Binder Design Against YciH: Problems and Solutions

The target is the stress response translation initiation inhibitor YciH from Gammaproteobacteria; the sequence shown may be one domain of it.

Target sequence: MKPSSPLARSLPVRVGRETKGRGGKGVTLVTGLPLAPAQLEELARRFKRRCGSGGTVRGNTIEIQGDHRDELVAELIALGYAAKRSGG

Starting binder, the first reference: SSEFFRFAKNLLMEFAEILKEMGVEDVEPLFRKVRKAGSIDELLKVMKMLVKKGKNKEKVKDILKIIIKFLKQFDTPDARYFIRKIKEMIKALD

Every structure and every change in binding reported here is a computed prediction, not a measured result.

1. Problem: Asp62 sits on helix 4 of the binder, where it lies against the target's Pro12. The substitution is D62F, acid to large aromatic. Does a greasy ring do better beside a proline?

Solution: No; the design ranks far lower, and the reference stays. The model finds no placement it can trust, so there are no new contacts to read. One inference is that this spot has little room for a bulky ring.

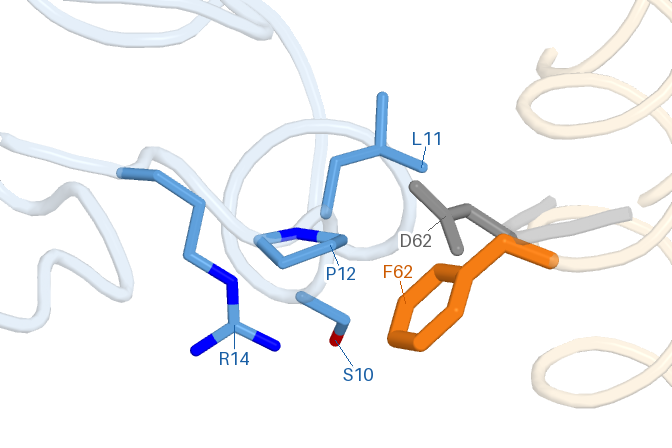
Close-up of D62F, with the old side chain in gray, the new one in orange and target residues Ser10, Leu11, Pro12 and Arg14 in blue. The close-ups each come from a single predicted structure, whose polar contacts are dashed; the text goes by what most predictions agree on, which may be fewer bonds.

2. Problem: Phe15, on helix 1 of the binder, only grazes the target's Leu7. F15L swaps the ring for a smaller, still hydrophobic chain. Should so slight a contact matter?

Solution: The calculation strongly disfavors it, and the reference is kept. Again no reliable placement emerges. The lost touch on Leu7 seems too small to explain this; perhaps the ring matters more for packing within the binder itself.

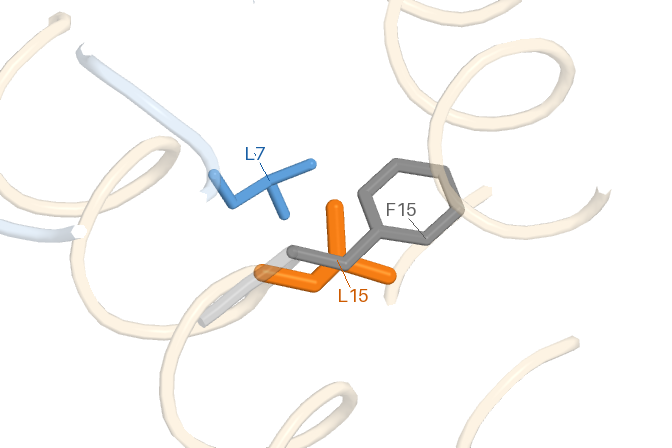
Close-up of F15L, with target residue Leu7 drawn.

3. Problem: Leu11, one helical turn before Phe15, also makes just a faint contact with the target's Leu7. L11F puts a bigger aromatic there. Is more hydrophobic surface useful at this edge?

Solution: Predicted binding is sharply reduced, so the reference does not change. The complex is no longer modelled with confidence. The added bulk may be hard to accommodate, though without a dependable structure that remains a guess.

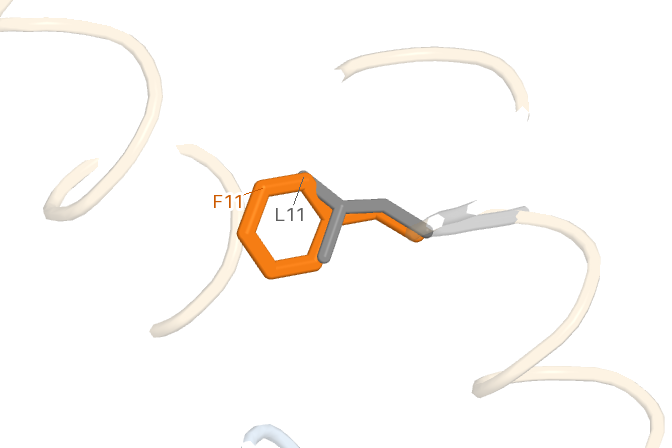
Close-up of L11F; no target residue is close enough to be drawn.

4. Problem: Back to Asp62 and its contact with the target's Pro12. This time the substitution is D62T, which removes the charge but keeps the side chain small. What does the charge contribute?

Solution: Very little here: predicted binding is essentially unchanged, and the substitution is not carried forward. Thr62 still rests on Pro12. Nearby, Ile66 gains Leu11 and Phe70 gains Ser10, while Lys59 loses its packing on Gly32 and Ile63 loses Leu11. A small chain with a polar group probably suits this place with or without a charge.

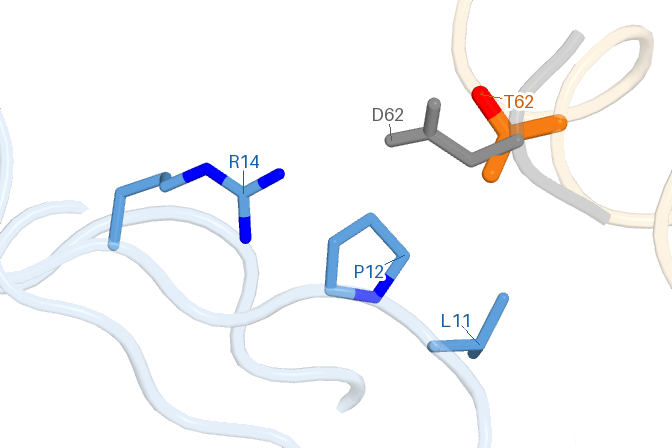
Close-up of D62T, with target residues Leu11, Pro12 and Arg14 drawn.

5. Problem: Lys59, on helix 4, lies against the target's Leu11 and Gly32, and its side chain hydrogen-bonds to the backbone of Pro12 and Gly32. K59F gives up those bonds and the positive charge for an aromatic ring. Is that a good trade?

Solution: Yes, by the calculation: the design ranks higher and becomes the new reference. Phe59 keeps Leu11 and Gly32 and adds Pro34, while the binder's Met22 now reaches Leu35. The likely reason is that a hydrophobic ring suits a surface of leucine, glycine and proline.

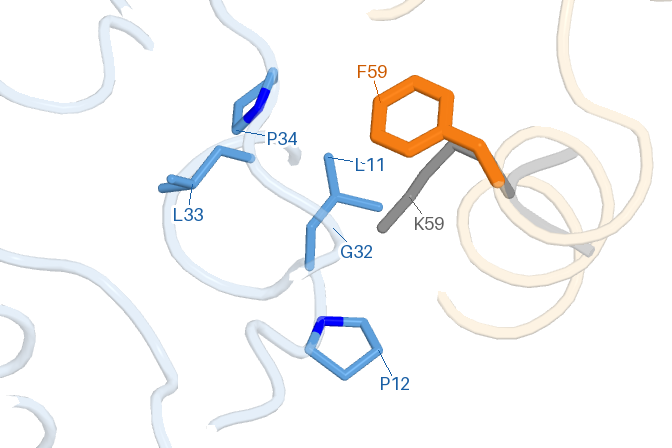
Close-up of K59F, with target residues Leu11, Pro12, Gly32, Leu33 and Pro34 drawn.

6. Problem: Glu21, on helix 1, hydrogen-bonds to the target's Ser4, and its backbone bonds with the backbone of Ala36. E21Q keeps the length and drops the charge. Does the interface notice?

Solution: Hardly; computed binding stays level, and the reference stands. Gln21 keeps the bond to Ser4, though the one with Ala36 is no longer seen and Phe59 loses Gly32. A neutral polar group can apparently serve Ser4 as well as an acid does.

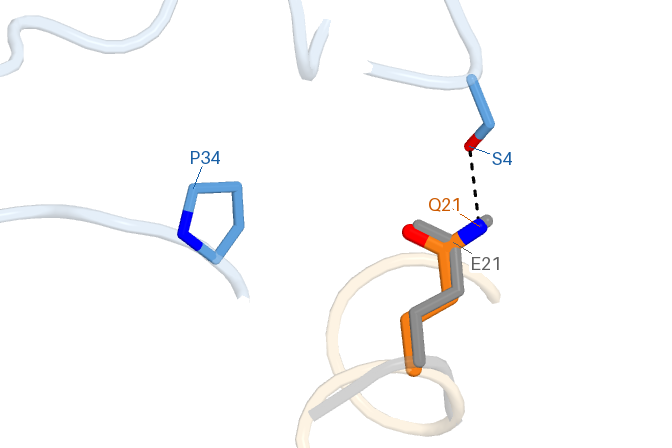
Close-up of E21Q, with target residues Ser4 and Pro34 drawn.

7. Problem: Ile63, one turn along helix 4 from Phe59, touches the target's Leu11. I63V trims the side chain by one carbon. Is a little less bulk a loss?

Solution: On the contrary, predicted affinity is higher, and Val63 enters the reference. It still meets Leu11, and neighboring Ile66 now does too. The smaller chain may simply fit more comfortably, but the contacts alone give only a weak explanation.

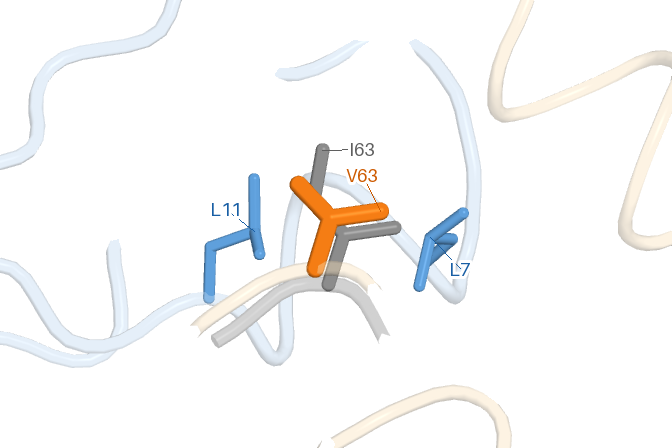
Close-up of I63V, with target residues Leu7 and Leu11 drawn.

8. Problem: With Val63 in place, E21Q is tried again. Glu21 still bonds to the target's Ser4 and, through its backbone, with Ala36. Does the new background alter the answer?

Solution: It does not. The design ranks about level with the reference, which is retained. As before, the bond to Ser4 survives and the Ala36 bond disappears, consistent with a site that needs polarity more than charge.

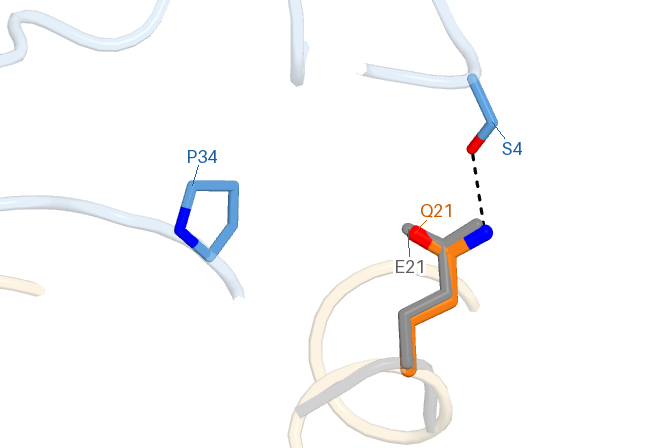
Close-up of E21Q in the Val63 background, with target residues Ser4 and Pro34 drawn.

9. Problem: Phe59 now covers the target's Leu11, Gly32 and Pro34. F59S replaces the ring with a tiny polar group. How much depends on that ring?

Solution: Predicted binding is reduced, and Phe59 stays in the reference. Ser59 loses all three contacts and merely brushes the target's Asn60. Met22 also lets go of Leu35 and Ile66 of Leu11, though Ile18 gains Leu11. Serine is probably too short and too polar to cover this hydrophobic patch.

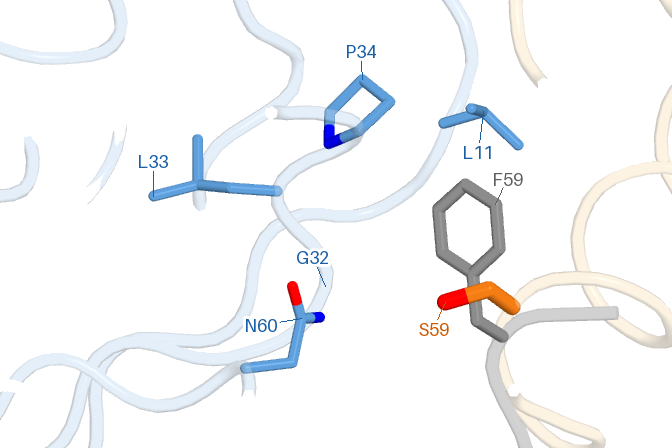
Close-up of F59S, with target residues Leu11, Gly32, Leu33, Pro34 and Asn60 drawn.

10. Problem: Three substitutions arrive together: E14Y, E21K and D62N. Glu14, on helix 1, sits against the target's Ser5 and Leu7 and bonds to the backbone of Leu7. Glu21 bonds to Ser4 and with the backbone of Ala36. Asp62 meets Pro12 and forms a salt bridge with the target's Arg14. Can all three acids go?

Solution: Not together: the set ranks far lower, and the reference is unchanged. Tyr14 gains Pro6 but loses its hydrogen bond, Lys21 loses Ser4, and Asn62 keeps Pro12 without the salt bridge. Losing these polar links at once may be costly, but no single change can be blamed.

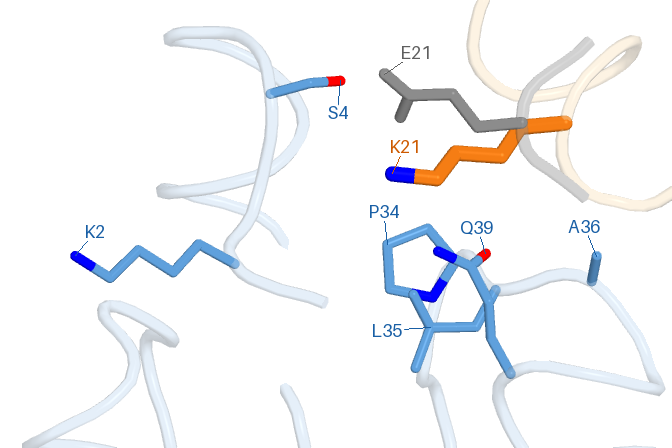
Close-up of E21K from this set, with target residues Lys2, Ser4, Pro34, Leu35, Ala36 and Gln39 drawn.

11. Problem: Another trio: L11V, E58Q and I66V. Leu11 only just meets the target's Leu7, Glu58 on helix 4 has no steady contact, and Ile66 nestles against Leu7, Ser10 and Leu11. What do three such mild changes do?

Solution: Computed binding goes up, and all three substitutions join the reference. Yet the contacts scarcely move: Val11 still grazes Leu7, Val66 keeps all three partners, and Gln58 just touches the target's Arg14. The gain is therefore not explained by the contacts, and it belongs to the trio rather than to any one member.

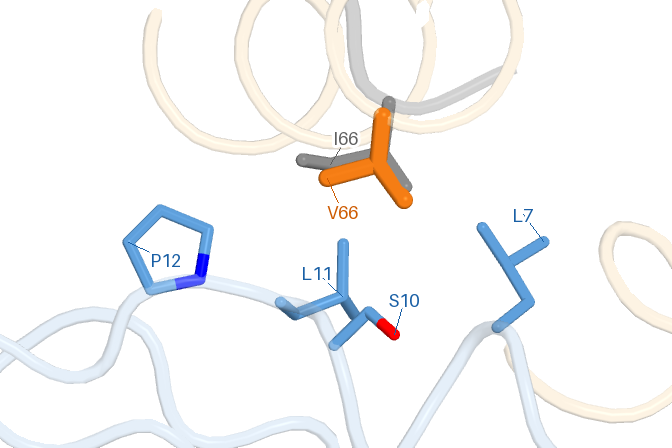
Close-up of I66V from this set, with target residues Leu7, Ser10, Leu11 and Pro12 drawn.

12. Problem: Now E3K, E14Q and E88K are made together. Glu3 and Glu88 have no steady contact with the target, whereas Glu14 sits on Ser5 and Leu7 and bonds to the backbone of Leu7. Does removing these acids change much?

Solution: Predicted binding holds steady, and the reference is kept. Gln14 preserves every contact of Glu14, and the two new lysines still touch nothing steadily. Glutamine is close to glutamate in length and also polar, which probably explains the preserved contacts.

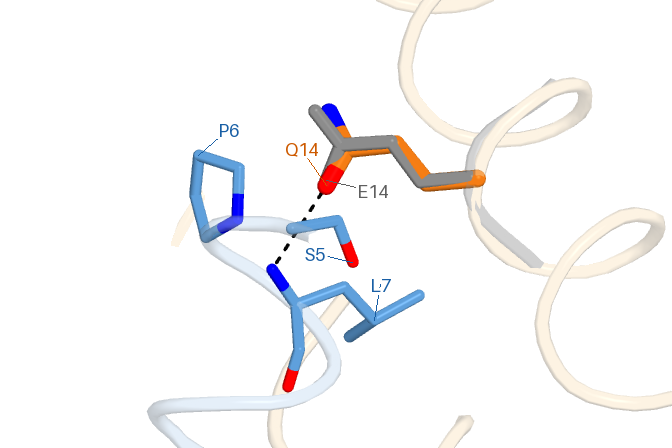
Close-up of E14Q from this set, with target residues Ser5, Pro6 and Leu7 drawn.

13. Problem: The next set is E14R, E21D and V66E. Glu14 holds Ser5 and Leu7, Glu21 bonds to Ser4, and Val66 lies against the target's Leu7, Ser10 and Leu11. Can the charges be rearranged this way?

Solution: The calculation disfavors it heavily, leaving the reference in place. The binder takes up a different pose: Arg14 moves to Ser10 and Leu11, Asp21 has no steady contact, and Glu66 bonds to Ser5. A charge at position 66, amid hydrophobic contacts, is a plausible culprit, but the effects cannot be separated.

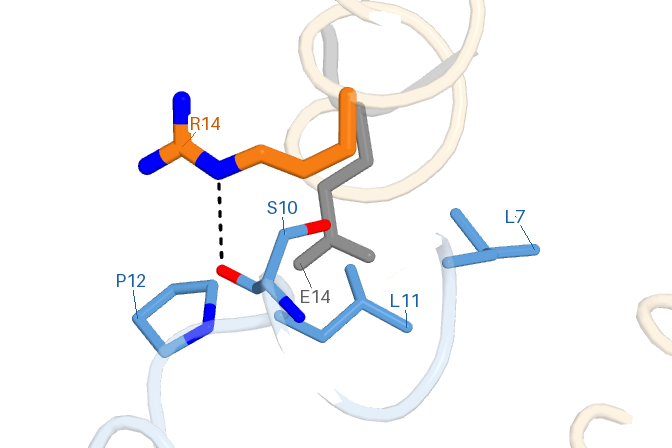
Close-up of E14R from this set, the old binder laid onto the new pose, with target residues Leu7, Ser10, Leu11 and Pro12 drawn.

14. Problem: E14S is tested alone. Glu14 touches the target's Ser5 and Leu7 and bonds to the backbone of Leu7. Is a short polar chain enough?

Solution: It is not; predicted affinity is lower, and Glu14 remains in the reference. Ser14 still contacts Leu7 but loses Ser5 and the hydrogen bond. The likely fault is length, since serine is polar but short.

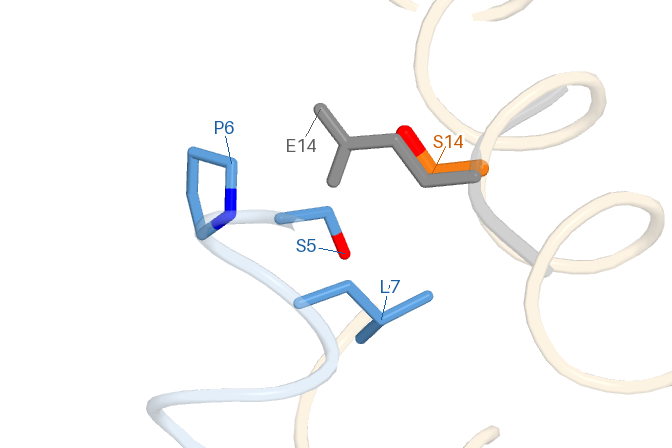
Close-up of E14S, with target residues Ser5, Pro6 and Leu7 drawn.

15. Problem: E21N, F70R and K87R come as a set. Glu21 bonds to Ser4, Phe70 on helix 4 covers the target's Pro6, Leu7 and Ser10, and Lys87 has no steady contact. Does the ring at 70 matter?

Solution: Not visibly: the set ranks about even with the reference, which stays. Asn21 keeps Ser4, Arg70 only skims Pro6 and Leu7, and Arg87 touches nothing steadily. Phe70 may lie where its packing adds little, although a benefit elsewhere in the set could mask a loss.

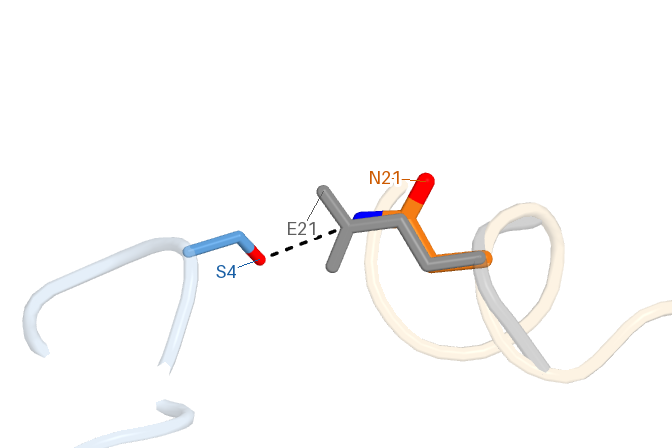
Close-up of E21N from this set, with target residue Ser4 drawn.

16. Problem: Val63 fits against the target's Leu7 and Leu11. V63W installs the largest side chain. Does extra hydrophobic area pay off?

Solution: Predicted binding falls steeply, and Val63 is kept. Trp63 holds Leu7 but not Leu11. Phe59 loses Pro34, Ile67 loses Leu7 and Phe70 loses Pro6, while Phe15 gains Leu7 and Gln58 gains Arg14. Tryptophan is probably too big for this spot.

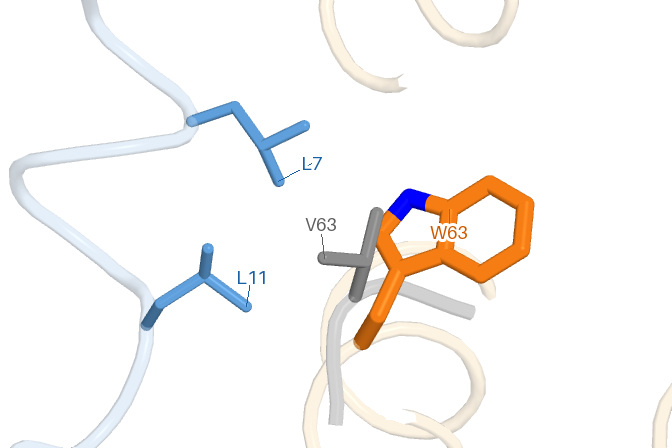
Close-up of V63W, with target residues Leu7 and Leu11 drawn.

17. Problem: Ile18, on helix 1, is in contact with the target's Leu7 and Ala8. I18K exchanges it for a long, charged chain. Can a new polar contact make up for the lost packing?

Solution: Far from it; the design ranks much lower, and the reference holds. Lys18 bonds to Ser4, but Glu21 loses that same partner, Met22 loses Leu35 and Phe59 loses Gly32. A positive charge likely fits badly where the neighbors are leucine and alanine.

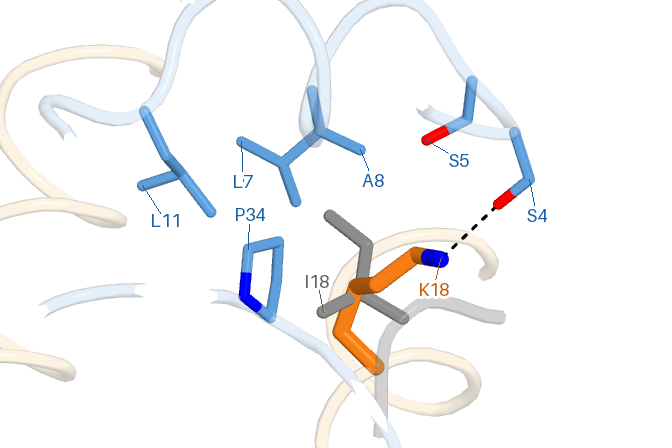
Close-up of I18K, with target residues Ser4, Ser5, Leu7, Ala8, Leu11 and Pro34 drawn.

18. Problem: M22K, F59W and D62K are combined. Met22 meets the target's Pro34 and Leu35; Phe59 covers Leu11, Gly32 and Pro34; Asp62 touches Pro12 and has a salt bridge to Arg14. Does this mix hold together?

Solution: It does not: computed binding drops severely, and the reference survives. Lys22 loses Leu35, Trp59 is left with only faint contact to Leu11 and Gly32, and Lys62 keeps Pro12 without the salt bridge. Placing a positive charge near Arg14 is probably unhelpful, but the three effects remain entangled.

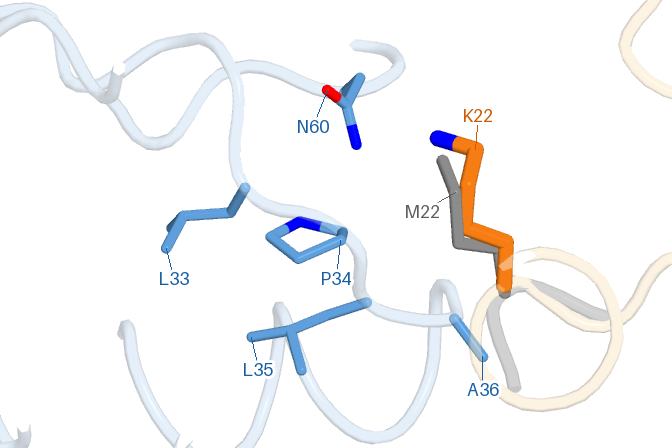
Close-up of M22K from this set, with target residues Leu33, Pro34, Leu35, Ala36 and Asn60 drawn.

The overall best is the design from round 11, carrying L11V, E58Q, K59F, I63V and I66V. It is predicted to rank far higher than the starting binder, and its interface is modelled with confidence.

Final binder: SSEFFRFAKNVLMEFAEILKEMGVEDVEPLFRKVRKAGSIDELLKVMKMLVKKGKNKQFVKDVLKVIIKFLKQFDTPDARYFIRKIKEMIKALD

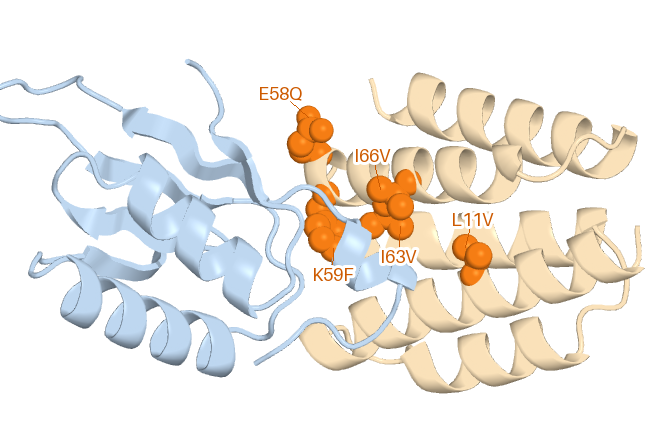
The whole final complex, target in pale blue and binder in pale orange, with the side chains that differ from the start as orange spheres.

What this target wants from a binder, as far as the predictions go, is two helices that offer hydrophobic packing and selected polar contacts. Position 59 favors phenylalanine against Leu11, Gly32 and Pro34; lysine and serine rank lower, and tryptophan appears only in a set that ranks far lower. Position 63 favors compact valine over isoleucine and disfavors tryptophan. Position 18 calls for a hydrophobic chain such as isoleucine, not lysine, against Leu7 and Ala8. Valine works at 66 within an improved set, while glutamate there appears only in a strongly disfavored one.

Around the edge, position 14 favors a chain with glutamate's length and polarity: glutamine is tolerated in a set, serine is not enough. Position 21 needs a polar group that reaches Ser4, with or without charge. Position 62 suits a small polar residue beside Pro12; phenylalanine is strongly disfavored, and the value of the salt bridge to Arg14 is unproven. Met22 was changed only within a disfavored set, Phe70 only within a neutral one, and Ile67 never, so their importance stays open.

The predictions favor avoiding oversized side chains at 62 and 63 and a lysine at 18. They also favor caution at 11 and 15, where L11F and F15L rank far lower despite faint target contact.